The target is LYR motif-containing protein 2 from Micromonas, or possibly one domain of it: MDLQGFIVRGQVLSLMRQLIRATRNAPSDARAELRAEIRRCFEQAKGHADRVTVKHLLSDGRLKLKMLKEMVGFTT

The starting design is a minibinder of 91 residues: MFEKKLKKALKKMEKERKKIEDTVDDEDDLENAANRLSISLALIYNDLEILAEDNPDKEEAKRFLKEFEKRMNEEFAILDKKMEKLRKANQ

The site is mostly helical. It mixes nonpolar target residues, including L13, M16, I20 and F42, with the arginines R9, R17, R21, R24, R35, R39 and R51. The binder lays its second helix along this surface, and its third helix adds contacts near target F6 and L13.

All structures and outcomes here are computed, with each effect judged by a score for the predicted interface and nothing measured in a lab. Each candidate is built from, and compared with, the best design so far, called the parent sequence.

The first candidate changes E to K at position 49 and M to Q at position 72. Binder E49 rests on target I20 and forms salt bridges with R21 and R24, while binder M72 lies against target L13. Predicted binding is sharply reduced. Neither new residue keeps a steady contact, and binder E69 slips off target L13. Lysine is probably repelled by the arginines, and glutamine may be a poor partner for leucine, but the two effects cannot be separated.

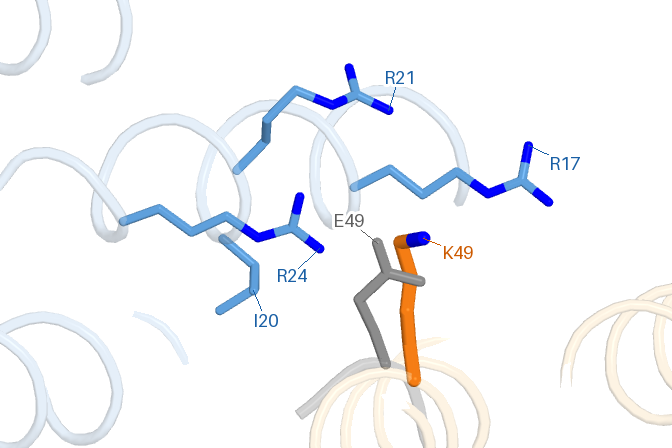
E to K at position 49, with the old side chain in gray, the new one in orange, and target R17, I20, R21 and R24 in blue. Each close-up shows one of several predicted models, with close polar atoms joined by dashes; the text counts only contacts that most of the models share.

Next comes R to S at position 36, where the arginine only grazes target K46 and A49. Predicted binding is essentially unchanged, and the parent sequence stays. Serine hydrogen bonds to the backbone of target K46, while packing elsewhere shows gains and losses that may cancel. The long side chain appears dispensable.

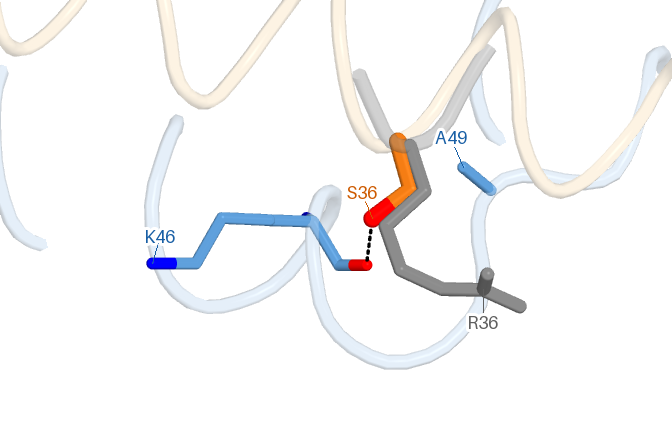
R to S at position 36, beside target K46 and A49.

A broader candidate combines N to F at position 32, R to W at 36, S to D at 38 and D to W at 80. Binder N32 touches target D50, and R36 skims target K46 and A49. Binder S38 leans on target R9, which also pairs with binder D80 as that residue rests on target F6. The set is computed to be highly unfavorable. No reliable pose emerges, so contacts cannot explain the result, though the bulky rings may be hard to accommodate.

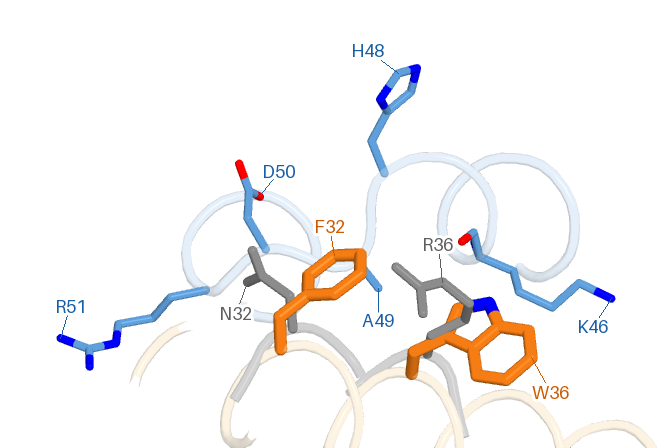
N to F at position 32 and R to W at 36, overlaid on the parent pose near target K46, A49 and D50.

Another candidate makes I to R at position 50 and D to E at position 80. Binder I50 sits against target I20 and R35, and D80 has its contacts with target F6 and R9. The modelled interface deteriorates badly. The new arginine lies close to target R35, which suggests charge repulsion where there was packing. The glutamate still touches target F6 but lacks the salt bridge, and hydrogen bonds to target A49 and R17 also disappear.

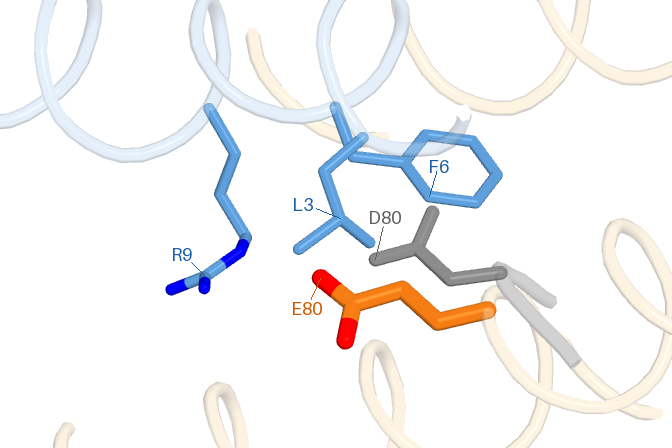
D to E at position 80, with target L3, F6 and R9.

N to I at position 32 is then paired with M to V at position 72, replacing residues that touch target D50 and L13, respectively. This is predicted to strengthen binding, and both replacements enter the parent sequence. Binder I32 only brushes target A49 and D50, while V72 holds on to target L13. Unlike the earlier glutamine, valine keeps that contact nonpolar. Some contacts elsewhere are lost, however, and the gain has no clear structural explanation.

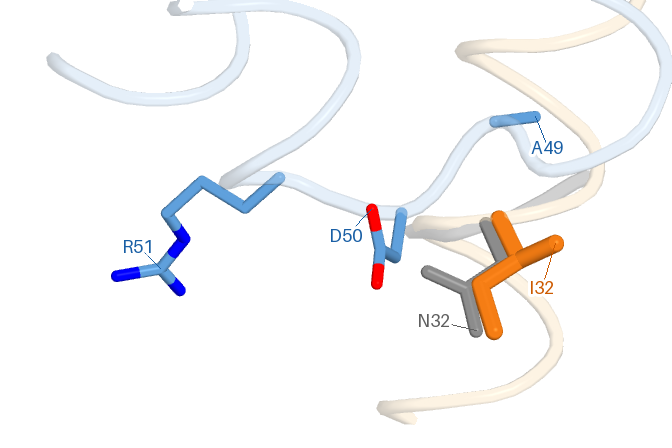
N to I at position 32, near target A49, D50 and R51.

The following candidate carries I to P at position 32, A to V at 42, E to I at 53 and R to Q at 87. Binder I32 is barely engaged, but A42 nestles among target L13, M16 and F42. Binder E53 pairs with target R24 and R35, and R87 touches target M1. The result is far inferior by the score, with no dependable placement of the binder. Proline may disturb the helix, valine may crowd a tight spot, and isoleucine cannot form salt bridges.

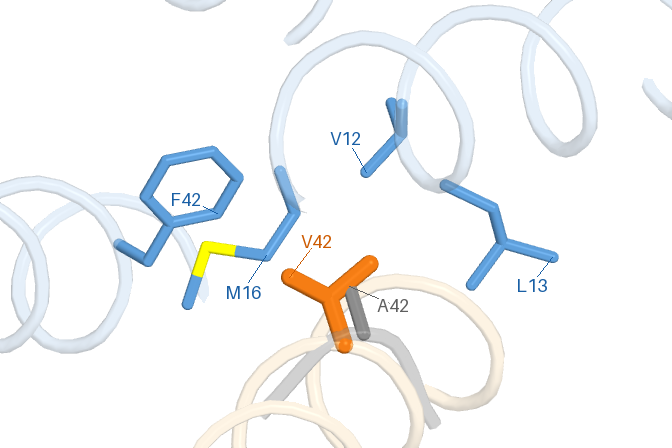
A to V at position 42, among target V12, L13, M16 and F42.

K to E at position 62 alters a third-helix residue with no lasting target contact. Predicted binding is about the same, so the replacement is not kept. The glutamate forms salt bridges with target R17 and R21, and binder R87 gains one with target D2. Extra charge pairs do not automatically help, perhaps because these arginines already have binder partners nearby.

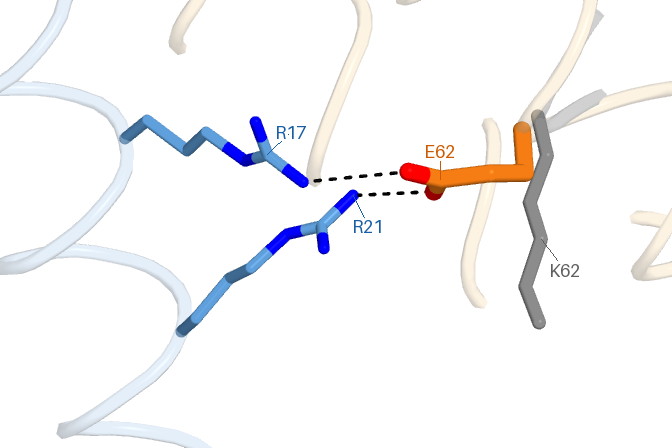
K to E at position 62, facing target R17 and R21.

Further along that helix, F to L at position 76 removes a ring that lies against target R9. The replacement is computed to be favorable and joins the parent sequence. Leucine hardly reaches R9, but binder N35 now packs against that arginine and hydrogen bonds to it, and binder R36 bonds to the backbone of target K46. The smaller side chain plausibly frees R9 to meet a polar partner.

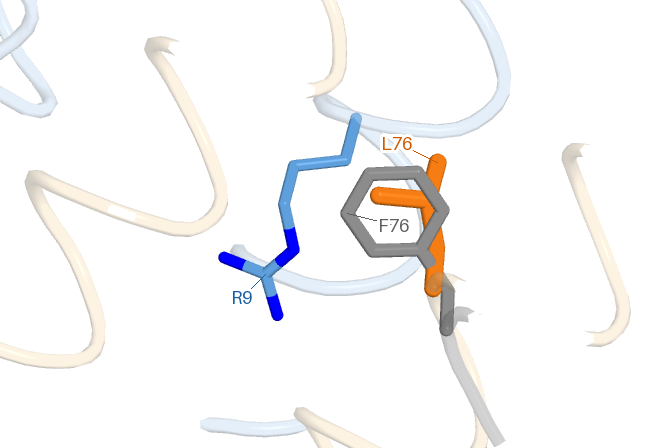
F to L at position 76, next to target R9.

The next candidate brings Y to L at position 45, N to G at 46, A to G at 77 and D to Q at 80. Binder Y45 touches target L13 and R17 and hydrogen bonds to R21, while N46 rests on target M16 and I20. Binder A77 grazes target F6, and D80 contacts target F6 and R9. Predicted binding is improved, and all four are carried forward.

Binder L45 retains target L13, and both glycines make only faint contact. Binder Q80 stays on target F6 while hydrogen bonding to R9 and the backbone of D2. Binder A42 and I50 gain packing on target V12 and I20, respectively, although a few other contacts go. Smaller side chains may let the helix settle differently, but no single replacement can take the credit.

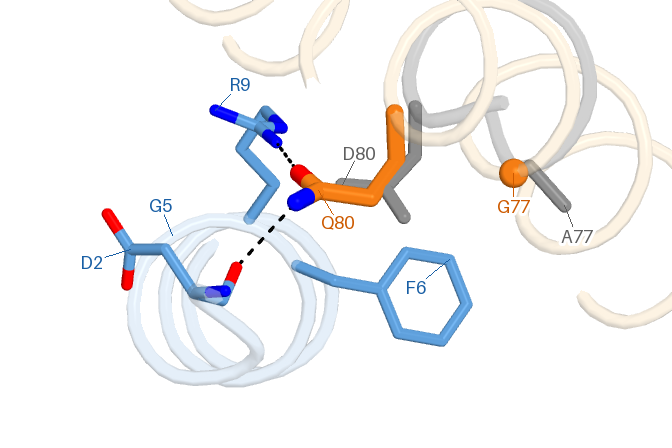
D to Q at position 80 and A to G at 77, with target D2, G5, F6 and R9.

L to K at position 43 arrives with E to P at position 69. Binder L43 lies across target R39, F42 and E43, and E69 forms a salt bridge with target R17. The pair is predicted to weaken binding greatly. Lysine pairs with target E43 but also approaches the positive R39, while proline loses target R17 and may distort the third helix. These costs seem to outweigh the new salt bridges, including one from binder E49 to target R17.

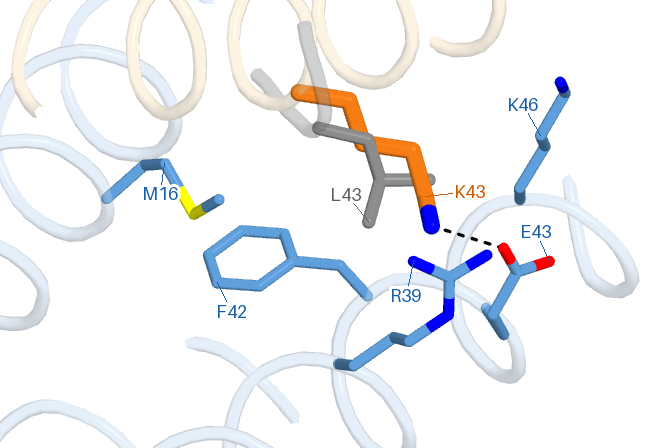
L to K at position 43, near target R39, F42 and E43.

E to K at position 49 returns, now with E to Q at position 53. Between them, these glutamates pair with target R21, R24 and R35. The candidate is computed to be strongly unfavorable, and its pose is uncertain. Both candidates containing K49 fare poorly, which is consistent with this positive patch preferring acidic partners.

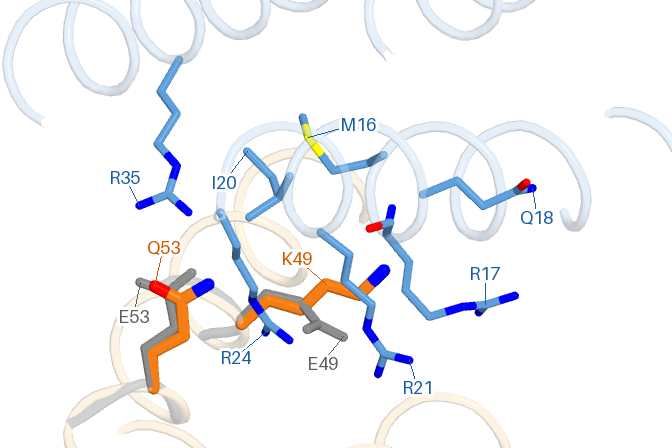
E to K at position 49 and E to Q at 53, overlaid on the parent pose by target R21, R24 and R35.

Another set is I to Y at position 32, I to F at 39, E to H at 69 and R to Q at 87. Binder I32 skims target H48, A49 and D50, while I39 fits among target F42, A45, K46 and L57. Binder E69 pairs with target R17, and R87 touches target D2. Predicted binding is reduced.

Tyrosine bonds to the backbone of target G47, and phenylalanine reaches target V12, A49 and V54 but leaves F42. Histidine touches target L13 and offers R17 a hydrogen bond in place of the salt bridge, while glutamine barely engages. The lost charge pair may matter, as may binder R36 moving close to the like-charged target K46.

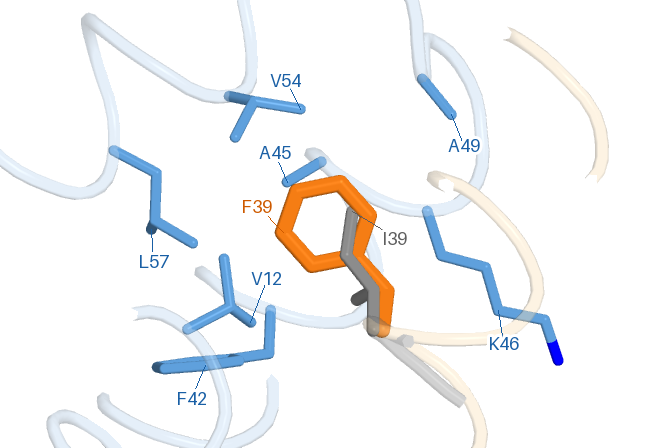
I to F at position 39, surrounded by target V12, F42, A45, V54 and L57.

The next combination is E to R at position 31, L to F at 43, G to I at 46 and I to V at 50. Binder E31 pairs with target R51, and L43 covers target R39, F42 and E43. Binder G46 just meets target M16 and I20, and I50 touches target I20 and R35. By the score this is much inferior, and no trustworthy pose results. Repulsion from target R51 and crowding at binder positions 43 and 46 are both possible causes.

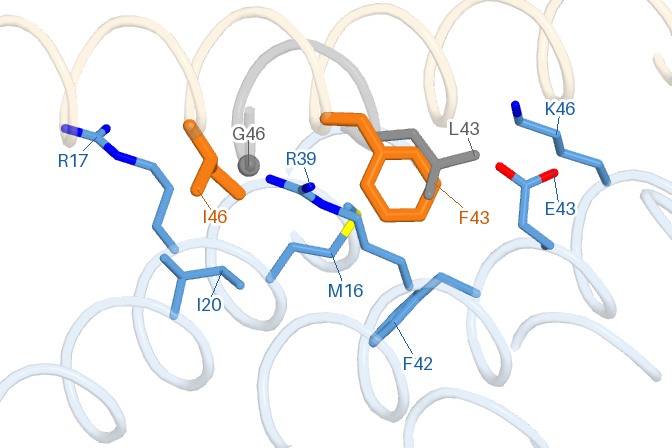
L to F at position 43 and G to I at 46, with target M16, I20, R39 and F42.

L to V at position 43 is tried with N to A at position 73. The leucine spans target R39, F42 and E43, and the asparagine lightly touches target F6 and G10. Predicted binding holds roughly level, and neither replacement is adopted. Valine keeps only target R39, alanine grazes target F6, and binder A42 regains target M16. A smaller nonpolar residue seems tolerable at 43.

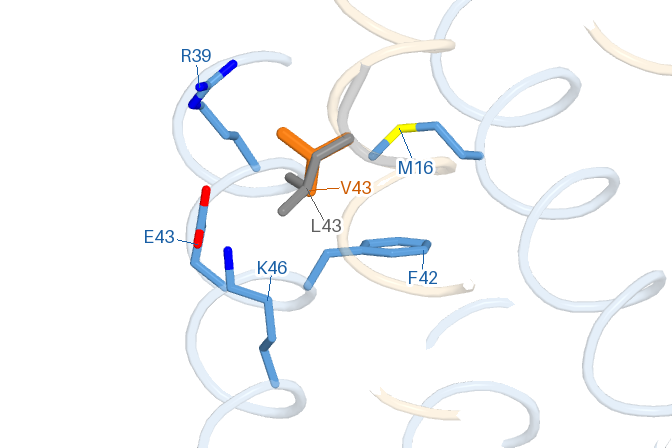
L to V at position 43, beside target M16, R39, F42 and E43.

A related candidate has L to I at position 43, I to M at 50, L to F at 65 and E to D at 84. Binder L43 has those same neighbors, and I50 touches target I20 and R35. Binder L65 barely reaches target R21, and E84 brushes the target's N terminus. The modelled interface deteriorates. Isoleucine loses target R39 and methionine loses target I20, although phenylalanine gains target R17 and aspartate engages target M1 and D2. These peripheral gains may not repay the packing lost along the second helix.

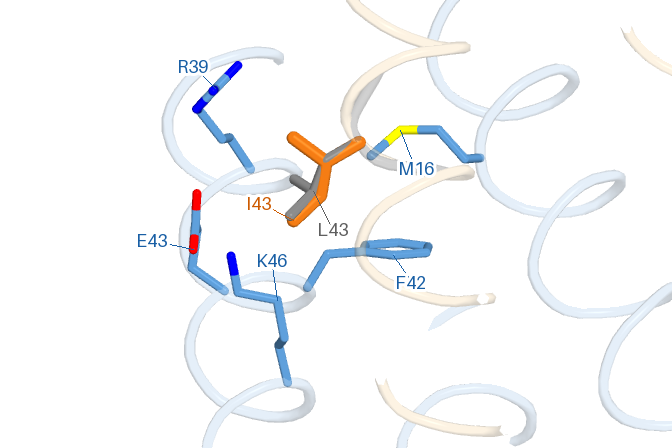
L to I at position 43, with target R39, F42 and E43.

I to E at position 39 comes with G to V at position 46. The isoleucine sits among target F42, A45, K46 and L57, and the glycine lies at the edge of contact with target M16 and I20. Predicted binding falls steeply, leaving no well-defined pose. Placing a charge in a largely nonpolar pocket is probably costly, and valine may need more room than position 46 offers.

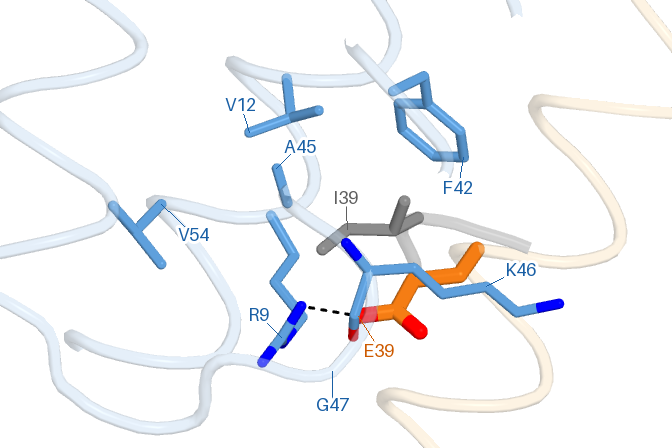
I to E at position 39, near target F42, A45, K46 and V54.

Another candidate makes E to Y at position 31, L to N at 45, D to N at 47 and E to D at 53. The original acids pair with target R51, R39, R24 and R35, and the leucine rests on target L13. The combination is computed to be very unfavorable, and the binder cannot be placed with confidence. Removing or shortening acidic side chains could undo salt bridges, while asparagine gives target L13 a less suitable partner.

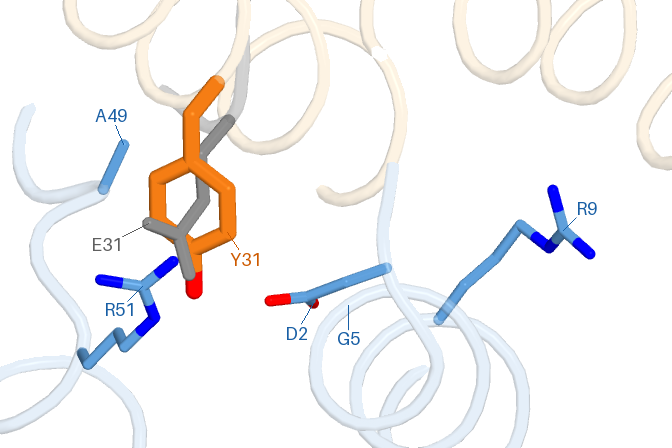
E to Y at position 31, with target R9, A49 and R51.

S to Q at position 38 and I to D at position 39 replace neighbors that contact target R9 and the pocket by target F42 and L57, respectively. They are predicted to weaken binding severely, again without a reliable pose. Both candidates with an acid at 39 do badly, suggesting that the pocket needs nonpolar packing, although neither tests that replacement alone.

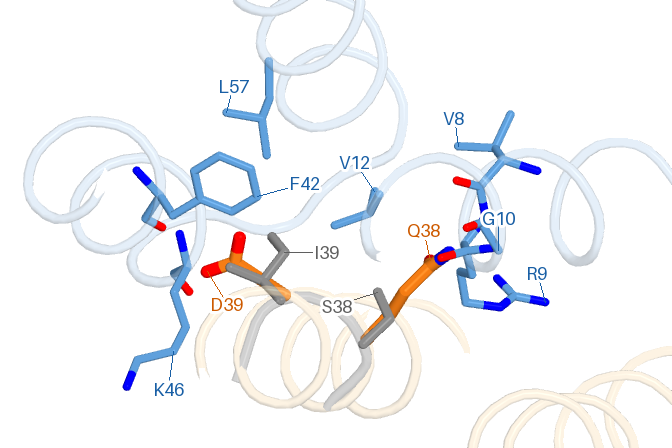
I to D at position 39 and S to Q at 38, overlaid on the parent pose near target R9, F42 and L57.

The best design overall is: MFEKKLKKALKKMEKERKKIEDTVDDEDDLEIAANRLSISLALILGDLEILAEDNPDKEEAKRFLKEFEKRVNEELGILQKKMEKLRKANQ

It carries I32, L45, G46, V72, L76, G77 and Q80. Its interface is confidently modelled, and its predicted binding is much improved over the start.

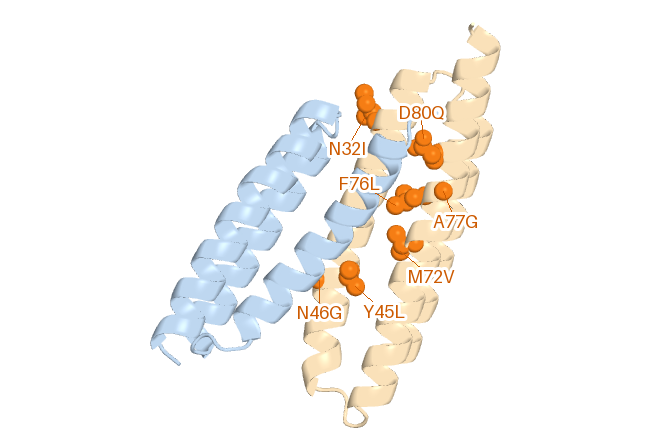
The whole final complex, with the target in pale blue, the binder in pale orange and the side chains that differ from the start as orange spheres.

For this target, the predictions favor a second helix with a compact nonpolar face. Binder I39 fills the pocket by target F42 and L57, with small residues at 42 and 46 and aliphatic ones at 43 and 50. Binder L45 and V72 cover target L13. Around this face, the predictions favor acids at binder positions 31, 47, 49, 53 and 69 to meet the target's arginines. Near target R9, they favor hydrogen bonding from binder N35 and Q80, and leucine over phenylalanine at 76, the only gain traced to a single replacement.

The warnings are less certain because they come from combined replacements. The predictions disfavor positive charges facing the target's arginines, acids at binder position 39, branched side chains at 42 or 46, and prolines within the contacting helices.